Q: The target is the CRISPR-associated endoribonuclease Cas2 from Thermosipho.

Target sequence: MRSIKYILVVYDVNEKRINKVHKVLKKYIIWQQNSTFEGNVTQANIKRMIYELNKKINSKEDSILIYFFNSKTVIRKEVDGIEKWNVSSNFI

Starting nanobody: QLQLVESGGGLVQAGGSLRLSCTASGSTLFMGWFRQGPGKEREFVAVIIWDSGQTYYVDSVKGRFTISRDNAKNTLYLQMNSLKSEDTAVYYCAAVGYRRNGDWYWGKGTRVTVSS

Here is the predicted structure of the unmutated complex.
Amino acid sequence: MRSIKYILVVYDVNEKRINKVHKVLKKYIIWQQNSTFEGNVTQANIKRMIYELNKKINSKEDSILIYFFNSKTVIRKEVDGIEKWNVSSNFI
Amino acid sequence: QLQLVESGGGLVQAGGSLRLSCTASGSTLFMGWFRQGPGKEREFVAVIIWDSGQTYYVDSVKGRFTISRDNAKNTLYLQMNSLKSEDTAVYYCAAVGYRRNGDWYWGKGTRVTVSS
Repeated sequence: MRSIKYILVVYDVNEKRINKVHKVLKKYIIWQQNSTFEGNVTQANIKRMIYELNKKINSKEDSILIYFFNSKTVIRKEVDGIEKWNVSSNFI
Repeated sequence: QLQLVESGGGLVQAGGSLRLSCTASGSTLFMGWFRQGPGKEREFVAVIIWDSGQTYYVDSVKGRFTISRDNAKNTLYLQMNSLKSEDTAVYYCAAVGYRRNGDWYWGKGTRVTVSS
């Protein structure tokens, strides 16, 4: 059974593309201050959101990170790539 | 460079209470507490998203621990009530800043010992 996830999306996107990124994010979650969006989203809608975001960004210049929160851990995901690490592997 | 300074650890009897504090040198996306008990891996305890105030807890502390923040002081708190021997650990403050690489920053830790 698929679950609802609480996510925080943080972006650093070129001004020429930012409105397109906002348009995608507003379909799924709520804008916050400081280039962030957050809210509850189903796993299926997270996949749709990531797919749409990948079509709007330049992966060489733009950065979109998604943090997932649950009762066990916090997970970071970069939009144009695979999951890079979780909190338990946390020293850089 | 974001710096985190914890305080408030100590020795407490089972059933007792303790409040941890962590002051950040700058703005954060979210801050939280992790802990490492003797012979165990570091585990998530609680997190607060700084702007929204939304919180999450590991199941074993729900109803006993409360995470909170003071925005004006850049300070994170963990109120720990009804403490149990299994809560014995070094508690680490952790934060993610606004840098685009998503780096985690960690405090040095504060020791909590719960005696029976």

A: All structures and outcomes here are computed predictions, not laboratory measurements.

Q: What does the binder mutation S52Y do in the first round?

A: Predicted binding is weaker, so the starting design stays. S52 hydrogen-bonds to target E38. Tyrosine may be too long to do the same, but the variant cannot be placed reliably, leaving its contacts unknown.

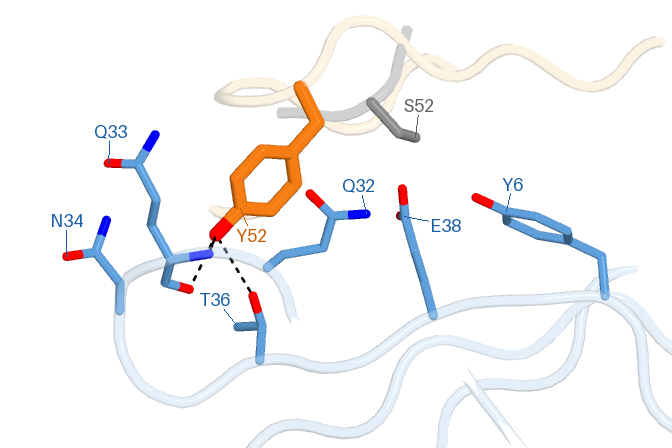
S52Y near target Q33 and E38, with the old side chain gray, the new one orange and target residues blue. Here and below, any dashes link polar atoms that lie close in one sampled model; the discussion ignores those that don't recur across predictions.

Q: What about W104I?

A: Predicted binding is essentially unchanged, and the mutation is not kept. Tryptophan rests against target V74 and W85, whereas isoleucine meets target F91, apparently an even trade of hydrophobic contacts.

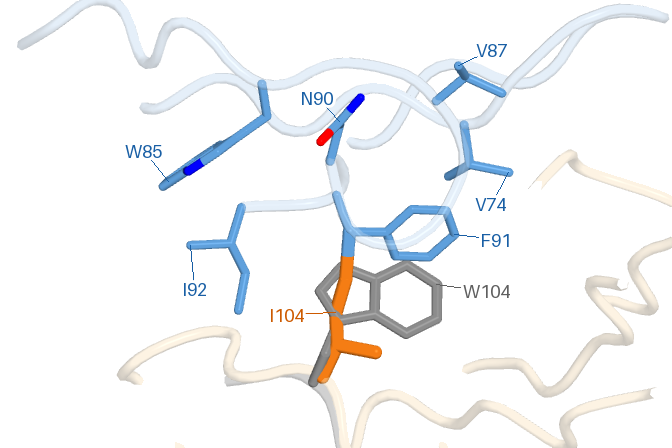
W104I with target V74, W85 and F91.

Q: And W104P?

A: This is predicted to strengthen binding and gives the best design so far. Proline also exchanges target V74 and W85 for F91, while binder V47 picks up target V74. Since isoleucine reaches F91 too, the advantage may lie in proline's compact shape or constrained backbone.

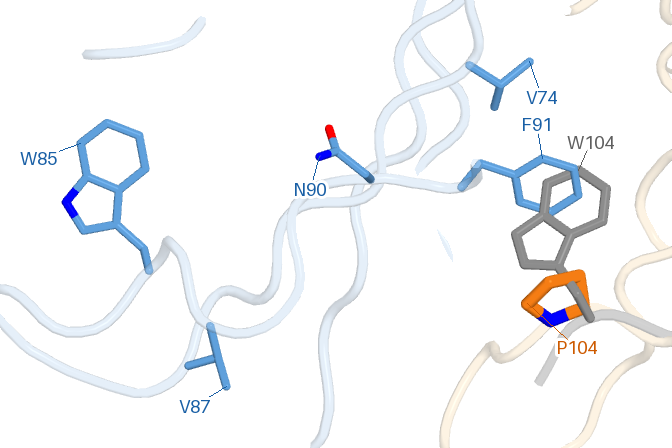
W104P with target V74, W85 and F91.

Q: How does D51S+N101D fare on that design?

A: The pair is computed to be favorable, and both carry forward. D51 only grazes target Q33, whereas S51 hydrogen-bonds to target E38. Position 101 keeps its backbone hydrogen bond to target R76. Removing a negative charge near E38 and adding one near R76 could each help, but neither is tried alone.

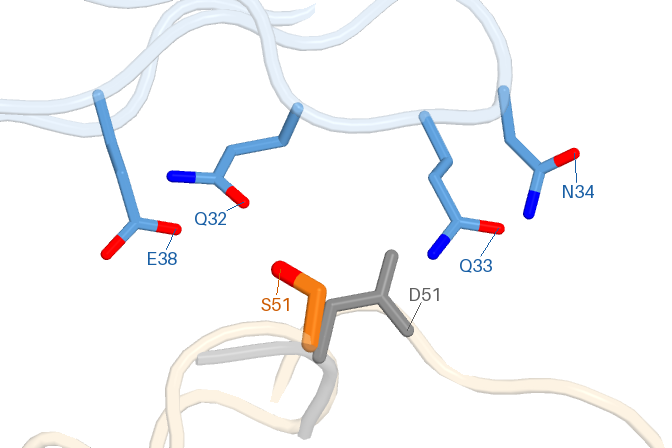
D51S with target Q33 and E38.

Q: What happens with F30K?

A: Predicted binding is much weaker. F30 sits among target L8, Y67, F69, V74 and F91. With lysine the binder docks differently, and K30 touches F91 while hydrogen-bonding to the backbone of target K26 and N90. The hydrophobic patch probably accommodates a charge poorly.

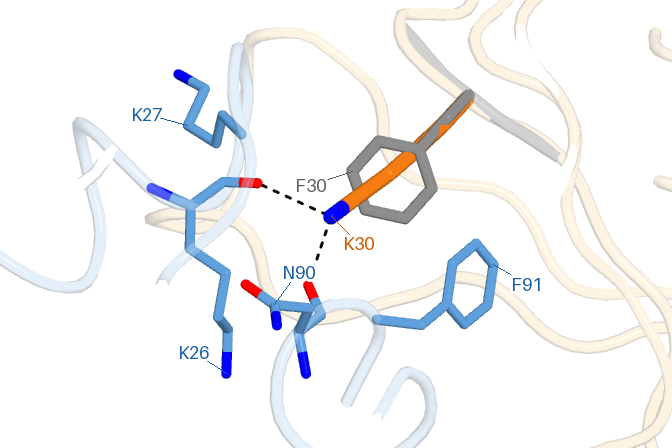
F30K near target K26, N90 and F91, with the old binder superimposed on the new pose.

Q: And F30V+S51R?

A: That is a far poorer predicted binder. V30 retains target F69 and F91 but loses L8, Y67 and V74. R51 lies against target Q33 in place of serine's bond to E38. An underfilled hydrophobic patch is a plausible cause, though arginine may contribute.

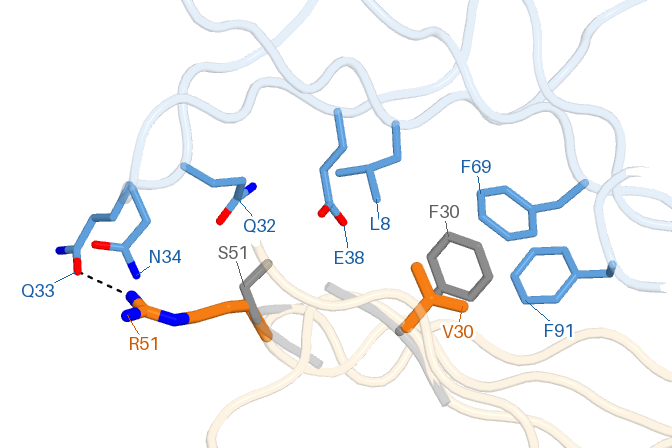
F30V+S51R with target L8, Q33, E38, F69 and F91.

Q: What does F30L+D103E do?

A: It is predicted to weaken binding. L30 loses target L8 and V74, while E103 preserves aspartate's salt bridge to target R76. Among other shifts, binder D101 loses its bond to R76, and new hydrogen bonds from binder D59 to target S71 apparently do not compensate.

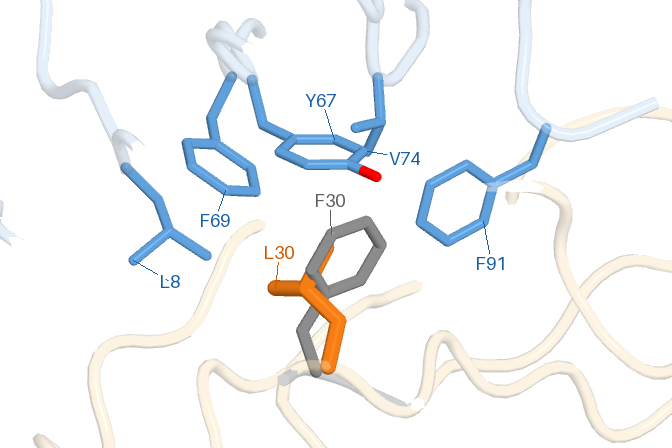
F30L with target L8, Y67, F69 and V74.

Q: How about F30K+A95L?

A: This is computed to be strongly unfavorable. A95 has no consistent target contact beforehand, and the variant's placement is too uncertain to interpret. Losing F30's hydrophobic contacts could suffice, given the result for F30K alone, so little can be said of A95L.

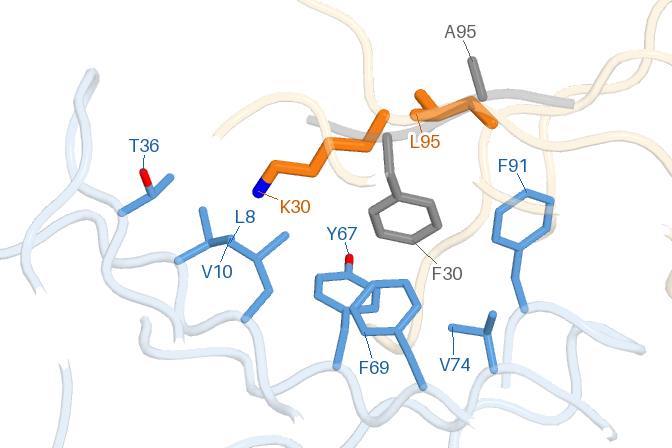
F30K+A95L near target L8, Y67 and F69, with the variant superimposed on the earlier design's pose.

Q: What comes of F30Y+Y56L?

A: Predicted binding is far weaker. Y30 keeps target Y67 and F69 and gains I92, but loses L8, V74 and F91. L56 keeps target F69 while losing Y6 and N70, and binder R100's salt bridge to target D12 disappears. The added hydroxyl at position 30 may suit its nonpolar surroundings badly, but either mutation could be responsible.

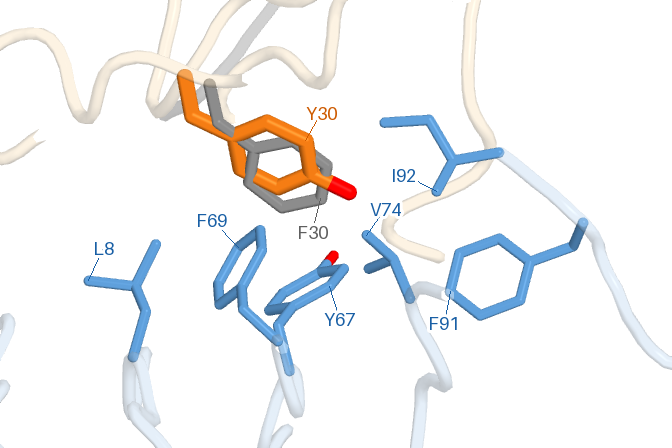
F30Y with target L8, Y67, F69 and I92.

Q: And G102W+D103T?

A: The pair is predicted to weaken binding greatly. G102's backbone hydrogen-bonds to target Y67 and R76. W102 keeps the Y67 bond and spreads over target V10, Y11, D12, S63 and L65. However, neutral T103 cannot replace D103's salt bridge to R76, and binder positions 101 and 102 lose their bonds to that arginine. The extra surface seems a poor substitute for this polar network.

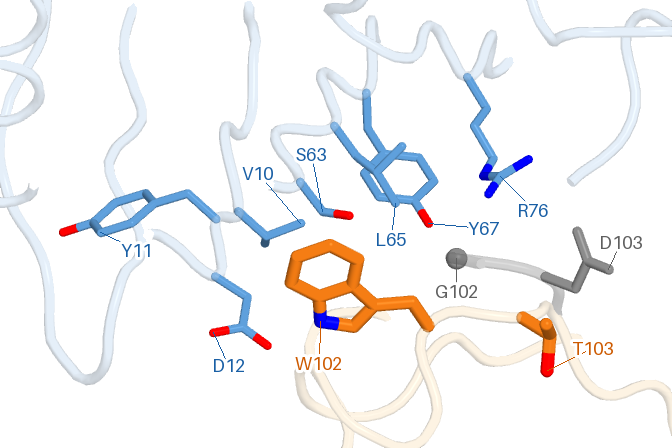
G102W+D103T with target V10, L65, Y67 and R76.

Q: What does L29I+P104W give?

A: It gives a much poorer predicted binder. I29 adds target L8 to leucine's contact with V10, W104 trades target F91 for V74, and binder S51 loses its bond to target E38. Undoing the earlier proline gain probably costs something, while L29I's share is unresolved.

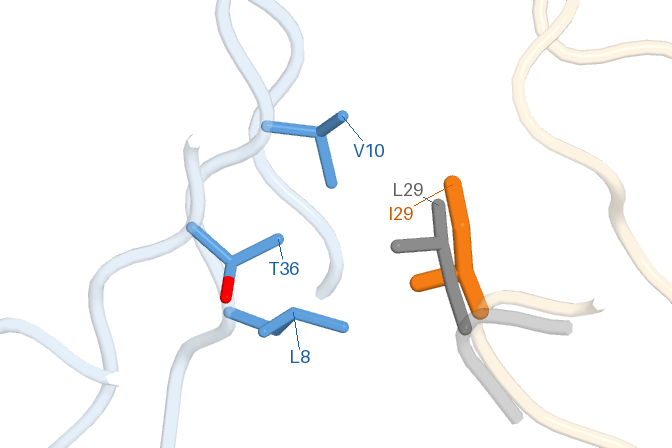
L29I with target L8, V10 and T36.

Q: How does Y56L+G102A compare?

A: Predicted binding is weaker. L56 still meets target Y6 and F69 but no longer N70. A102 retains the backbone bond to target R76 and loses the one to Y67, while binder S51 and R100 also lose hydrogen bonds. The smaller side chain at 56 or the loss of glycine's flexibility could be the cause.

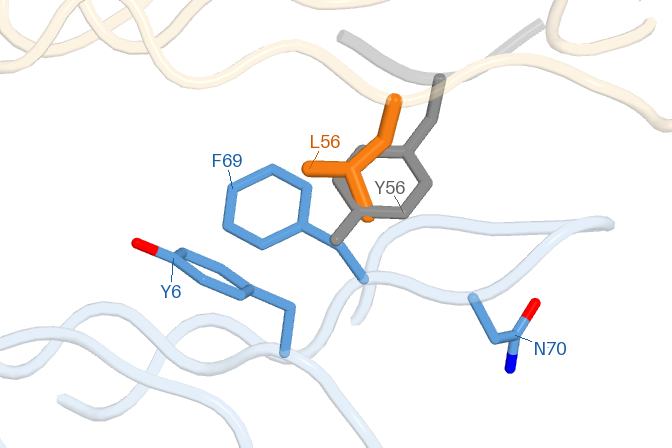
Y56L with target Y6, F69 and N70.

Q: What about F30L by itself?

A: It is computed to be unfavorable. Leucine holds target Y67, F69 and F91 but gives up L8 and V74, suggesting that it fills the patch less well than a broad aromatic ring. This mutation could therefore account for the F30L+D103E result.

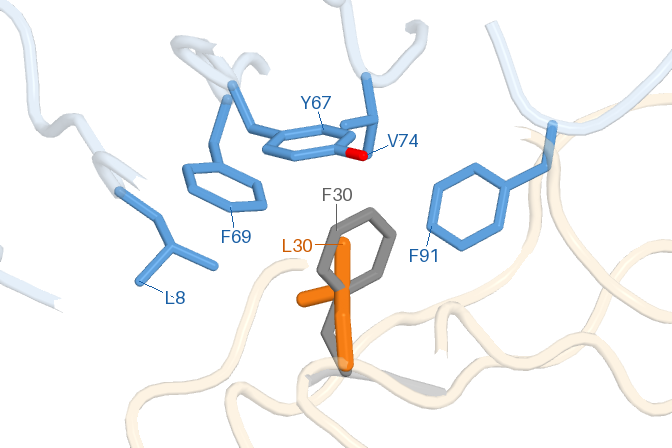
F30L with target L8, F69, V74 and F91.

Q: And S52G+G97R?

A: Predicted binding becomes much weaker. Glycine lacks the hydroxyl that bonds to target E38 and hardly reaches that residue. Position 97 has no stable target contact before or after, but neighboring binder Y98 shifts from target N34 to V10 and Y11. Both the lost bond and a reshaped loop may matter.

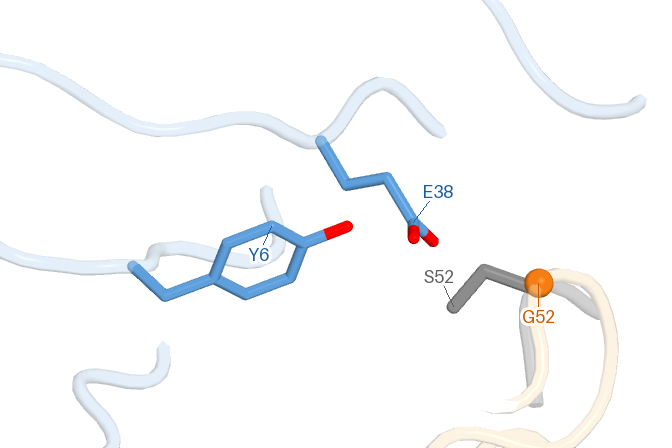
S52G with target Y6 and E38.

Q: What happens with S51N+G102W?

A: The variant is a poorer predicted binder. Position 51 switches its hydrogen bond from target E38 to Q33. W102 leans on target V10 and L65 without glycine's backbone bonds to Y67 and R76, and binder V96 parts from Y67. Added bulk may again be disturbing the loop, though the mutations' effects cannot be separated.

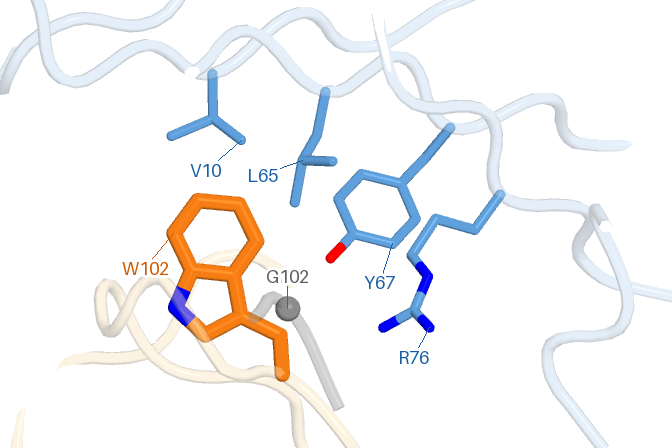
G102W with target V10, L65, Y67 and R76.

Q: How does P104Q fare?

A: It is predicted to weaken binding sharply. Glutamine keeps target F91 and adds a hydrogen bond to the backbone of target S89. Yet binder G102 loses its bond to target Y67, and binder D103 its salt bridge to target R76. This suggests that proline helps hold its neighbors in position.

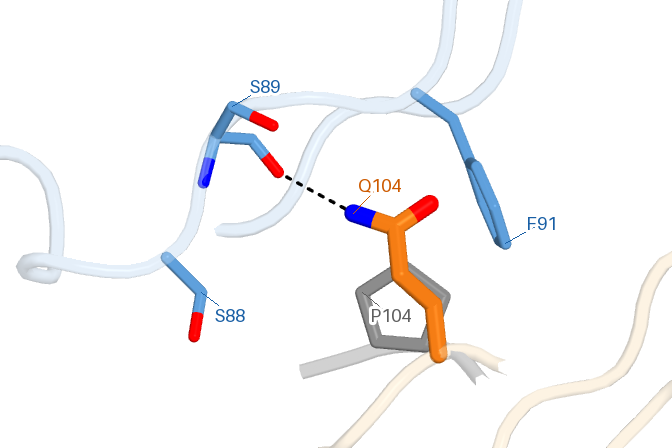
P104Q with target S88, S89 and F91.

Q: What about I49W+A94Y?

A: The combination is computed to be highly unfavorable. I49 nestles against target Y6 and F69, while A94 has no lasting target contact. Large rings might crowd the interface or the nanobody's own core, but there is no dependable modelled arrangement to show the cause.

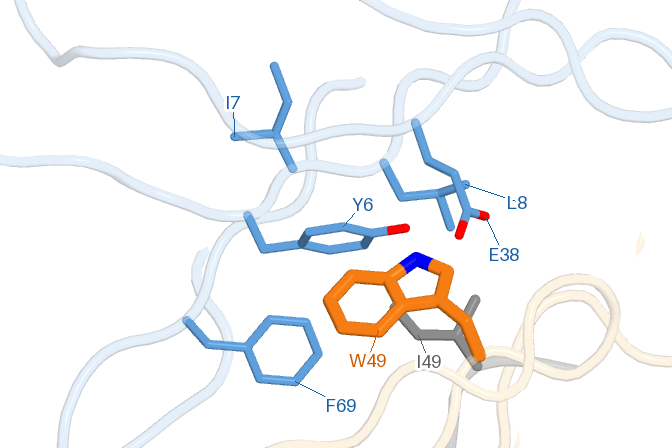
I49W with target Y6, L8, E38 and F69.

Q: And S51V+Q54V?

A: Predicted binding is stronger, making this the best design so far. V51 rests on target Q33, giving up serine's bond to target E38, and V54 touches target Y6 as glutamine does. Small nonpolar side chains may fit well here, but the contacts do not clearly explain the gain or assign it to either mutation.

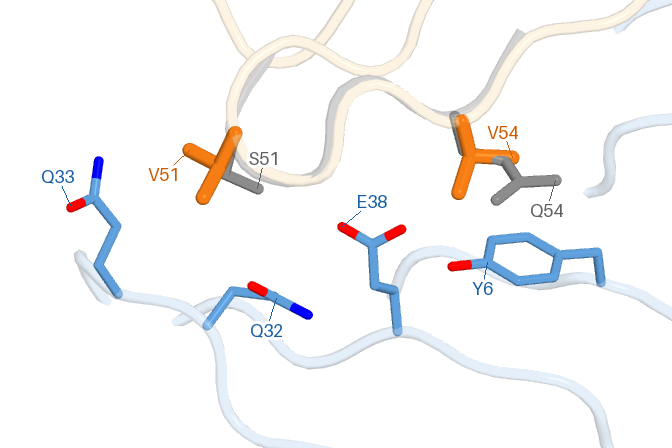
S51V+Q54V with target Y6, Q33 and E38.

Q: What does F30L do on this background?

A: It makes a far poorer predicted binder. Leucine keeps target L8, Y67 and F69 but exchanges V74 and I92 for F91, while binder F34 and I49 gain contacts. Every replacement of F30 with interpretable contacts loses V74, hinting that the ring's reach matters. Why the penalty is larger here is unclear.

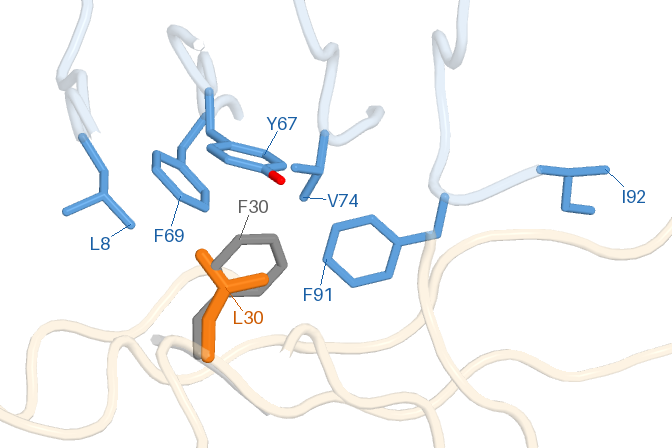
F30L with target L8, V74, F91 and I92.

Q: Which design is best overall?

A: The one from the S51V+Q54V round, which carries D51V+Q54V+N101D+W104P relative to the start. Its predicted binding is much stronger than the starting design's, and its interface is modelled with confidence.

Final sequence: QLQLVESGGGLVQAGGSLRLSCTASGSTLFMGWFRQGPGKEREFVAVIIWVSGVTYYVDSVKGRFTISRDNAKNTLYLQMNSLKSEDTAVYYCAAVGYRRDGDPYWGKGTRVTVSS

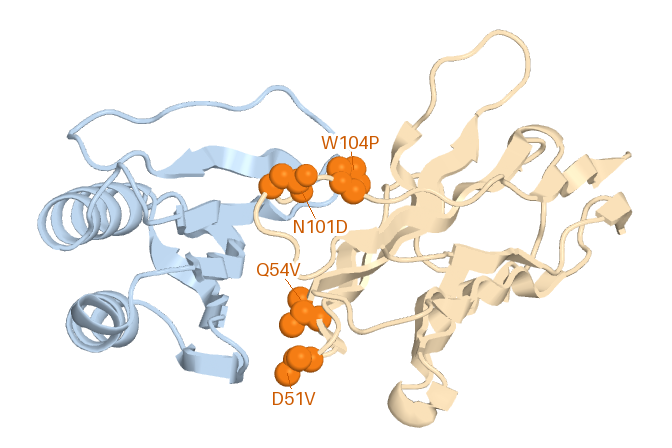
The whole final complex, with the target pale blue, the binder pale orange and side chains that differ from the start as orange spheres.

Q: What does this target want from a binder?

A: The predictions favor hydrophobic coverage of the target's strand residues Y6, L8, V10, Y67, F69 and V74. Binder F30 is central, supported by L29, V47, I49, Y56 and V96. They also favor a polar border, with binder S52 bonding to target E38, binder R100 pairing with target D12, and acidic binder D103 joining the backbone of D101 and G102 in holding target R76. Proline is the preferred residue among those tried at binder position 104, and valines at 51 and 54 are favored as a pair.

They disfavor a charged or smaller side chain at binder position 30, and glutamine at 104 or tyrosine at 52. Tyrosine at 30, bulk at 49 or 102, leucine at 56 and loss of the acid at 103 also look risky, though that evidence comes only from paired mutations. New contacts are generally not predicted to pay when they come at the expense of the F30 cluster or the bonds to target R76.